Scientist: The target is a bacterial DUF2007 domain-containing protein.

Target sequence: MSVVAVYRPMDEVEARAILAYLKGEGIRAELRVFHNPWEISWLEGRSWGEILVLEEDSERARTVIEDFLSLTSQDEESQKEPPDVS

Starting binder: MSEAERRRRNIRRLRRAAPEMLAFLEEMIEEFERNGPPGPSERRMYRLALRLYDMVLRALRAQ

Backbone model:
């Protein structure tokens, strides 16, 4: 079975939280960490890694991730850049 | 799907994820606080950890 990347988390906390969310839904998921020691200094500010799921679970996983992201942004919007993009 | 239905589903998902989330969030929050003030990039991660921790605890208290 093929795996596909469905999300690129910004940090370890976001990554592990999304994994816990997916696991609770019965979706197998893995983290691929982008850390290459000599490349990290070039990728400052880039994503921490990728969340990989089975291709057959990709649509379900994306929906679960979307719901997770909406939860964290809906509850507390004042903590990040203004949402002037509408 | 209604907004209320999505919210109830997210609460259920938070509750389901809570054992795993609380374990790693407590560990990470303690490490952030032990190492002193986080830098700019770590500050966002620290705030997310605190926020998720609070949301999980609230979900566990909700019926």
């Amino acid at each position: 079975m093929s795996v596909v990347a469905v999300y690129r988390p910004m940090d370890e906390v976001e990554a592990r939280a999304i994994l816990a969310y997916l696991k609770g839904e019965g979706i197998r998921a893995e983290l691929r960490v982008f850390h290459n020691p000599w490349e990290i200094s070039w990728l400052e500010g880039r994503s921490w890694g990728e969340i990989l799921v089975l291709e057959e679970d990709s649509e379900r996983a994306r929906t679960v991730i979307e719901d997770f992201l909406s939860l964290t942004s809906q509850d507390e919007e004042s903590q990040k850049e203004p949402p002037d993009v509408s | 799907m209604s907004e209320a239905e999505r919210r109830r589903r997210n609460i259920r998902r938070l509750r389901r994820a809570a054992p795993e989330m609380l374990a790693f969030l407590e560990e990470m929050i303690e490490e952030f606080e032990r190492n002193g003030p986080p830098g700019p990039s770590e500050r966002r991660m620290y705030r997310l950890a605190l926020r998720l921790y609070d949301m999980v605890l609230r979900a566990l208290r909700a019926q």

Colleague: Every structure and binding outcome here is a computed prediction, and none has been measured.

Scientist: Might editing the binder's glutamate 3 to serine and leucine 25 to phenylalanine weaken binding?

Colleague: No; predicted binding is similar, so the starting design remains the parent, the one we build on. Binder position 3 has no lasting contact either way. Leu25 only grazes target Val13, while the larger Phe25 rests against target Val13 and Ala17. Binder Phe24 gains target Glu12, but binder Asn10 loses some hydrogen bonding.

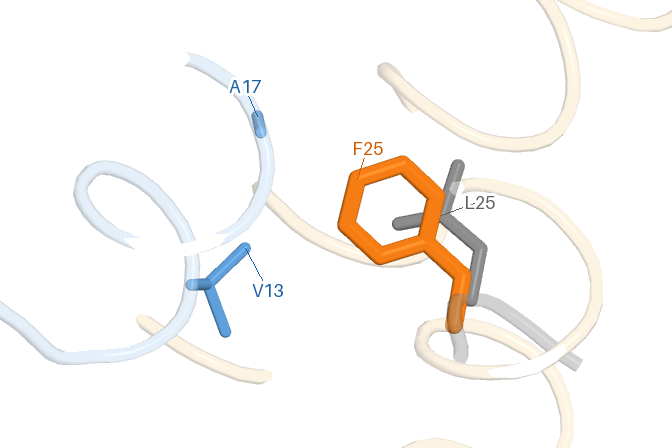
Leucine 25 to phenylalanine, with the old side chain gray, the new one orange, and target Val13 and Ala17 blue. Throughout, dashed lines are the polar contacts of just the one model drawn; the text goes by what most predictions agree on, which may be fewer bonds.

Scientist: Which direction does affinity move with methionine 21 to isoleucine and alanine 49 to isoleucine?

Colleague: It stays about level in the prediction, and the parent stands. Binder Ile21 keeps methionine's contact with target Ala20 but loses target Ala17, while Ile49 meets target Val13 as alanine does. Both positions stay nonpolar, which may explain the tolerance.

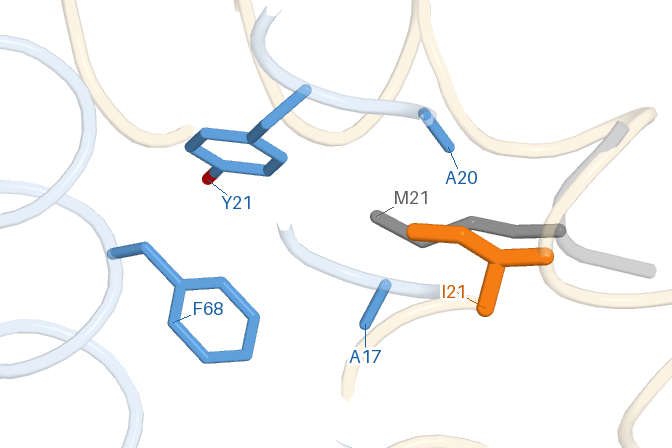
Methionine 21 to isoleucine, beside target Ala17, Ala20, Tyr21 and Phe68.

Scientist: Can you tell me whether arginine 6 to lysine with arginine 9 to lysine improves affinity?

Colleague: No, predicted affinity is steady, and neither edit is kept. Binder position 6 stops brushing target Asp67 and Ser70, and position 9 loses its salt bridge to Asp67 despite staying positive. That bridge seems dispensable here.

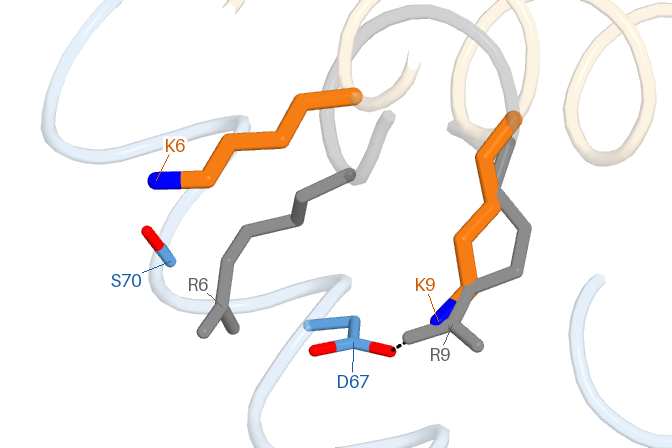
Arginines 6 and 9 to lysine, near target Asp67 and Ser70.

Scientist: Is arginine 6 to leucine with proline 37 to alanine an upgrade?

Colleague: Yes, a predicted upgrade, and this variant becomes the parent. Neither Leu6, in the binder's first helix, nor Ala37, in its loop, holds a contact with the target. Binder Arg51 gains a salt bridge to target Glu76, while binder Asn10 loses its hydrogen bonds to target Tyr21 and Asp67. These contacts don't clearly explain the gain.

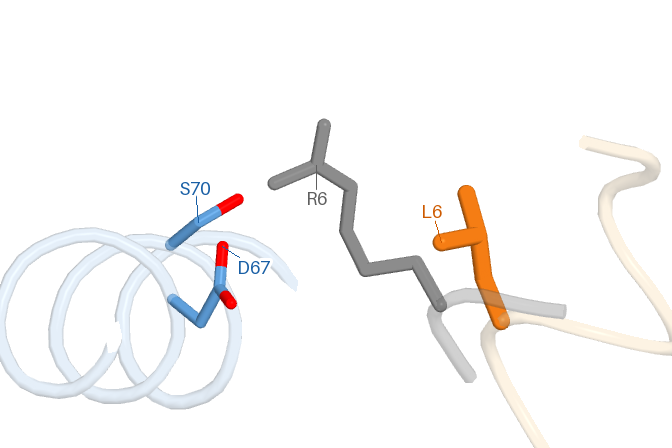
Arginine 6 to leucine, near target Asp67 and Ser70.

Scientist: Might alanine 17 to asparagine with alanine 49 to glutamate bind more poorly?

Colleague: Yes, far poorer binding is expected. In the parent, binder Ala17 nestles against target Ala20 and Tyr21, and binder Ala49 against target Val13. The variant cannot be placed reliably, so its contacts are unknown. Larger polar groups plausibly fit these nonpolar spots badly, though either edit could be responsible.

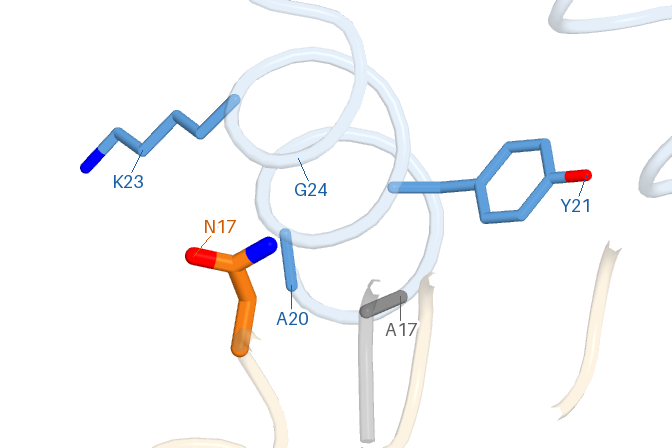
Alanine 17 to asparagine, with target Ala20, Tyr21, Lys23 and Gly24.

Scientist: Which way does affinity go with asparagine 10 to histidine and tyrosine 53 to arginine?

Colleague: Upward, by prediction, so both edits join the parent. Binder Asn10 only leans on target Leu71. His10 keeps that contact and hydrogen-bonds to target Ser70 and to the side chain and backbone of target Asp67. Binder position 53 has no lasting contact before or after. Histidine, whose ring can donate and accept hydrogen bonds, is the likelier contributor, but no variant isolates it.

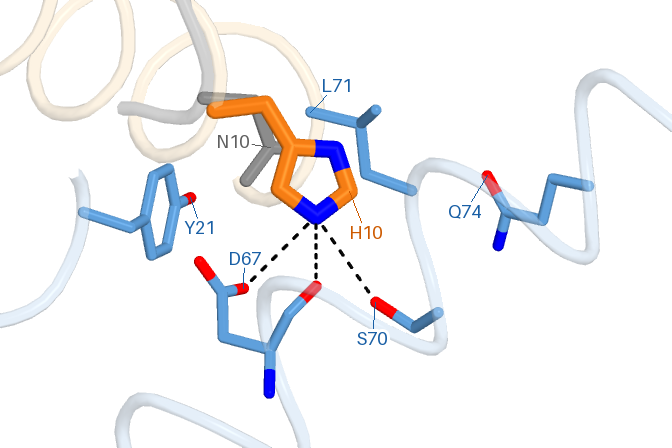
Asparagine 10 to histidine, among target Tyr21, Asp67, Ser70 and Leu71.

Scientist: Does phenylalanine 24 to tyrosine with arginine 58 to glutamate improve affinity?

Colleague: No, modelled affinity holds steady, and the parent stays. Binder Phe24 lies across target Val13, Arg16 and Ala17. The more polar Tyr24 keeps target Arg16 and exchanges the others for Glu12. Binder position 58 forms no stable contact with either charge.

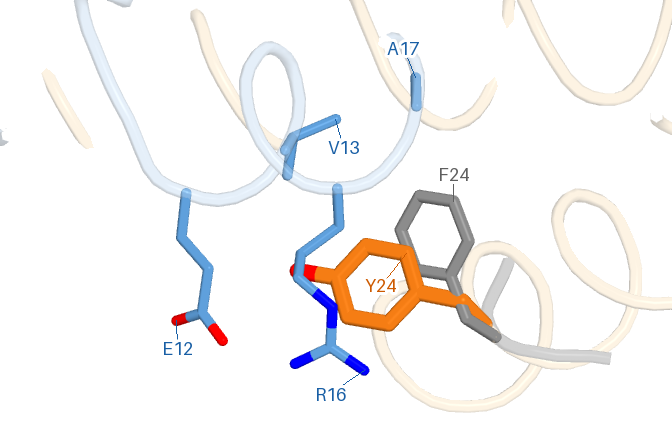
Phenylalanine 24 to tyrosine, beside target Glu12, Val13, Arg16 and Ala17.

Scientist: Is phenylalanine 24 to tyrosine an upgrade when paired with aspartate 54 to arginine?

Colleague: No, more of a predicted sidegrade, and it isn't kept. Binder Tyr24 touches target Glu12, Val13 and Arg16, again missing target Ala17. Binder position 54 stays unengaged. Both variants suggest that position 24 can accept another aromatic ring.

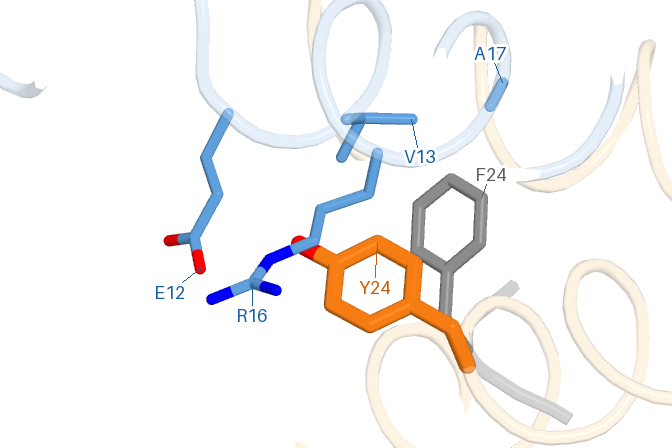
Phenylalanine 24 to tyrosine in this variant, with target Glu12, Val13, Arg16 and Ala17.

Scientist: Might alanine 17 to serine with leucine 25 to phenylalanine weaken binding?

Colleague: Yes, much weaker binding is expected. Binder Ser17 still touches target Ala20 and hydrogen-bonds to its backbone, but loses target Tyr21. Phe25 again reaches target Val13 and Ala17. Elsewhere, binder Phe24 loses target Ala17, and binder His10 loses its bond to target Asp67's side chain. Phe25 is tolerated in an earlier variant, so suspicion falls on serine, whose hydroxyl may not suit this snug site.

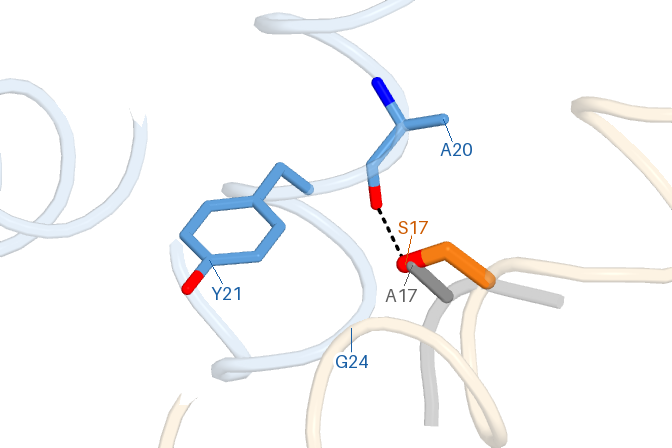
Alanine 17 to serine, against target Ala20, Tyr21 and Gly24.

Scientist: Where does affinity move with arginine 13 to isoleucine and phenylalanine 24 to isoleucine?

Colleague: Sharply downward in the prediction. Binder Arg13 lies along target Tyr21 and forms salt bridges with target Glu25 and Asp67. Ile13 touches target Tyr21, Gly24 and Glu25, but has no charge to pair with the acids. Binder Ile24 retains only target Arg16, losing Val13 and Ala17 on that helix. Lost charge pairing and lost ring coverage could both contribute.

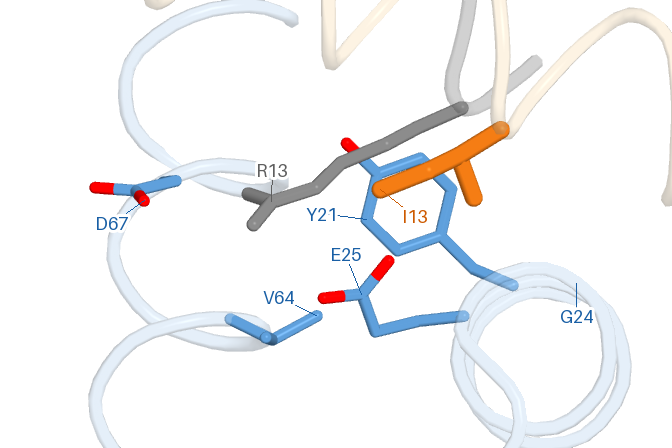
Arginine 13 to isoleucine, among target Tyr21, Gly24, Glu25 and Asp67.

Scientist: Can you tell me whether leucine 14 to lysine with methionine 28 to proline improves affinity?

Colleague: No, predicted affinity drops. Binder Leu14 touches target Tyr21 and Leu71, whereas Lys14 keeps only Leu71. Pro28 gives up methionine's contacts with target Glu12 and Val13. A charge may be unwelcome on the nonpolar patch, and proline, lacking a backbone amide hydrogen, may disturb the binder's first helix.

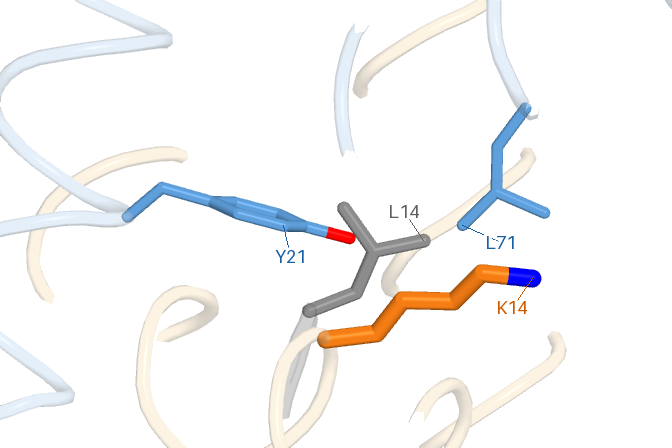
Leucine 14 to lysine, beside target Tyr21 and Leu71.

Scientist: Is arginine 9 to tyrosine with leucine 48 to phenylalanine an upgrade?

Colleague: No, a large predicted downgrade. Binder Tyr9 replaces the salt bridge to target Asp67 with a hydrogen bond, and binder His10 loses its bond to that side chain. In the binder's second helix, Phe48 keeps target Val13 and Glu14 and adds Thr72. The earlier Lys9 variant loses the bridge harmlessly, so the bulk of either new ring is a likelier cause, though the contacts don't settle it.

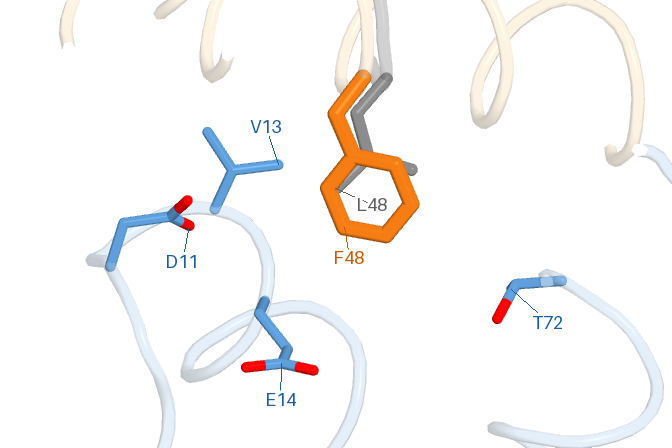
Leucine 48 to phenylalanine, with target Asp11, Val13, Glu14 and Thr72.

Scientist: Might methionine 21 to leucine with phenylalanine 24 to tyrosine bind more poorly?

Colleague: Yes, far more poorly, as modelled. In this parent, binder Met21 reaches target Ala17, Ala20 and Tyr21, and Leu21 loses the last of these. Tyr24 again misses target Ala17, and binder His10 loses its bond to target Asp67's side chain. With Tyr24 tolerated elsewhere, I suspect Leu21 or the combination. Yet Ile21 is tolerated in an earlier parent, so branching alone is no explanation.

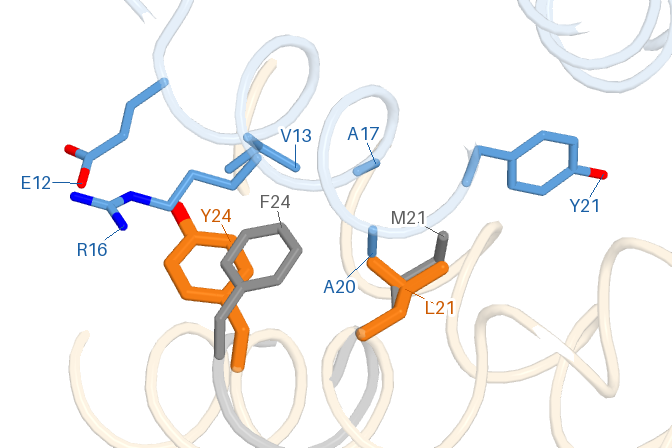
Methionine 21 to leucine and phenylalanine 24 to tyrosine, along target Val13, Arg16, Ala17, Ala20 and Tyr21.

Scientist: Which direction does affinity take with arginine 13 to phenylalanine and leucine 48 to isoleucine?

Colleague: Steeply downward, by prediction. Binder Phe13 touches target Tyr21, Glu25 and Asp67, but the salt bridges are gone. Ile48 merely grazes target Val13, where leucine sits against Val13 and Glu14. Both the missing charge and isoleucine's different shape may matter.

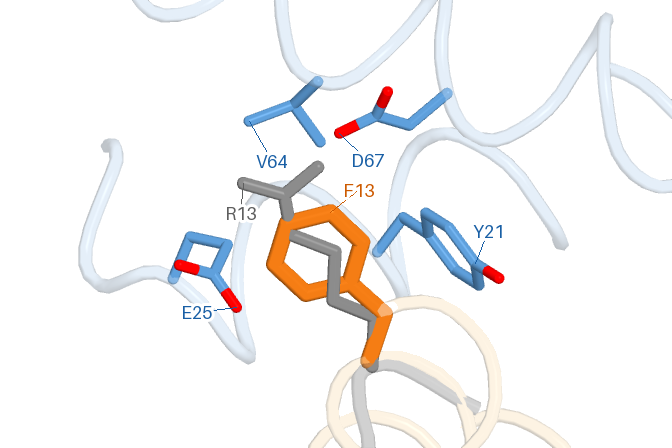
Arginine 13 to phenylalanine, among target Tyr21, Glu25, Val64 and Asp67.

Scientist: Does leucine 14 to arginine with alanine 49 to valine improve affinity?

Colleague: No, computed affinity falls a long way. Binder Arg14, like Lys14, keeps target Leu71 and loses Tyr21, and binder His10 again loses its bond to target Asp67's side chain. Val49 still meets target Val13. Since the larger Ile49 is tolerated earlier, the charge at binder position 14 is the likelier problem.

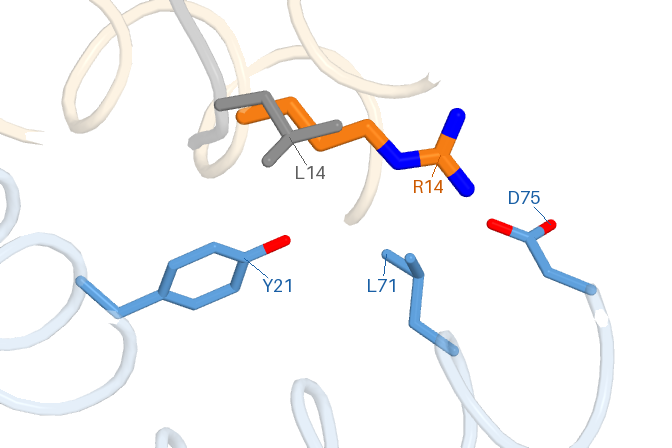
Leucine 14 to arginine, near target Tyr21, Leu71 and Asp75.

Scientist: Is histidine 10 to valine with arginine 13 to lysine an upgrade?

Colleague: No, a major downgrade is predicted. Binder Val10 keeps target Leu71, but its side chain cannot hydrogen-bond to target Asp67 or Ser70. Lys13 keeps the salt bridge to target Asp67 and loses the one to Glu25. Arginine's broad charged tip may span those acids better, though the edits' effects can't be separated.

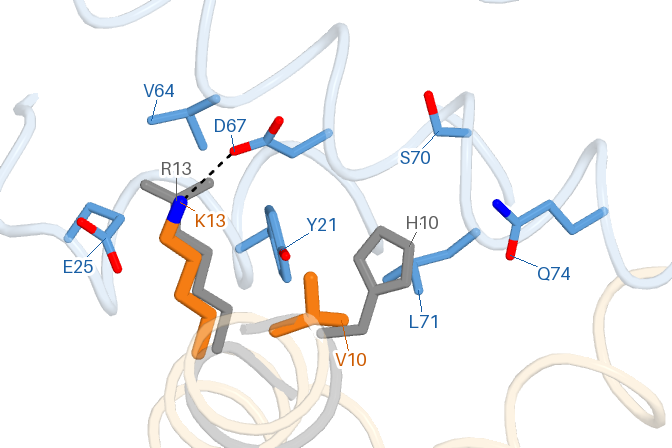
Histidine 10 to valine and arginine 13 to lysine, with target Tyr21, Glu25, Asp67, Ser70 and Leu71.

Scientist: Which design comes out best overall?

Colleague: The parent carrying arginine 6 to leucine, asparagine 10 to histidine, proline 37 to alanine and tyrosine 53 to arginine. It is predicted to bind far better than the start, with a confidently modelled interface.

Final sequence: MSEAELRRRHIRRLRRAAPEMLAFLEEMIEEFERNGAPGPSERRMYRLALRLRDMVLRALRAQ

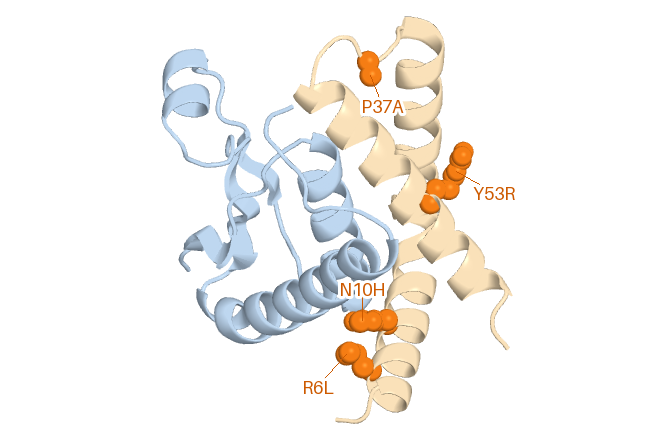
The final complex, with the target pale blue, the binder pale orange and side chains that differ from the start as orange spheres.

Scientist: What does this target want from a binder?

Colleague: The edits come in pairs, so single-position lessons are inferences. On the binder's first helix, the predictions favor His10 hydrogen-bonding to target Asp67 and Ser70, and Arg13 bridging target Glu25 and Asp67. They also favor a nonpolar stripe of binder residues: Leu14 against target Tyr21 and Leu71, a small Ala17 against target Ala20 and Tyr21, Met21 alongside, and an aromatic ring at 24 over target Arg16. Binder Met28 and the second helix's Leu48 and nonpolar position 49 gather around target Val13.

The predictions argue against replacing binder Arg13, or placing charge at binder position 14, polar groups at 17, proline at 28 or glutamate at 49. Reshaping Leu48 or combining Leu21 with Tyr24 also looks risky, however conservative those edits seem.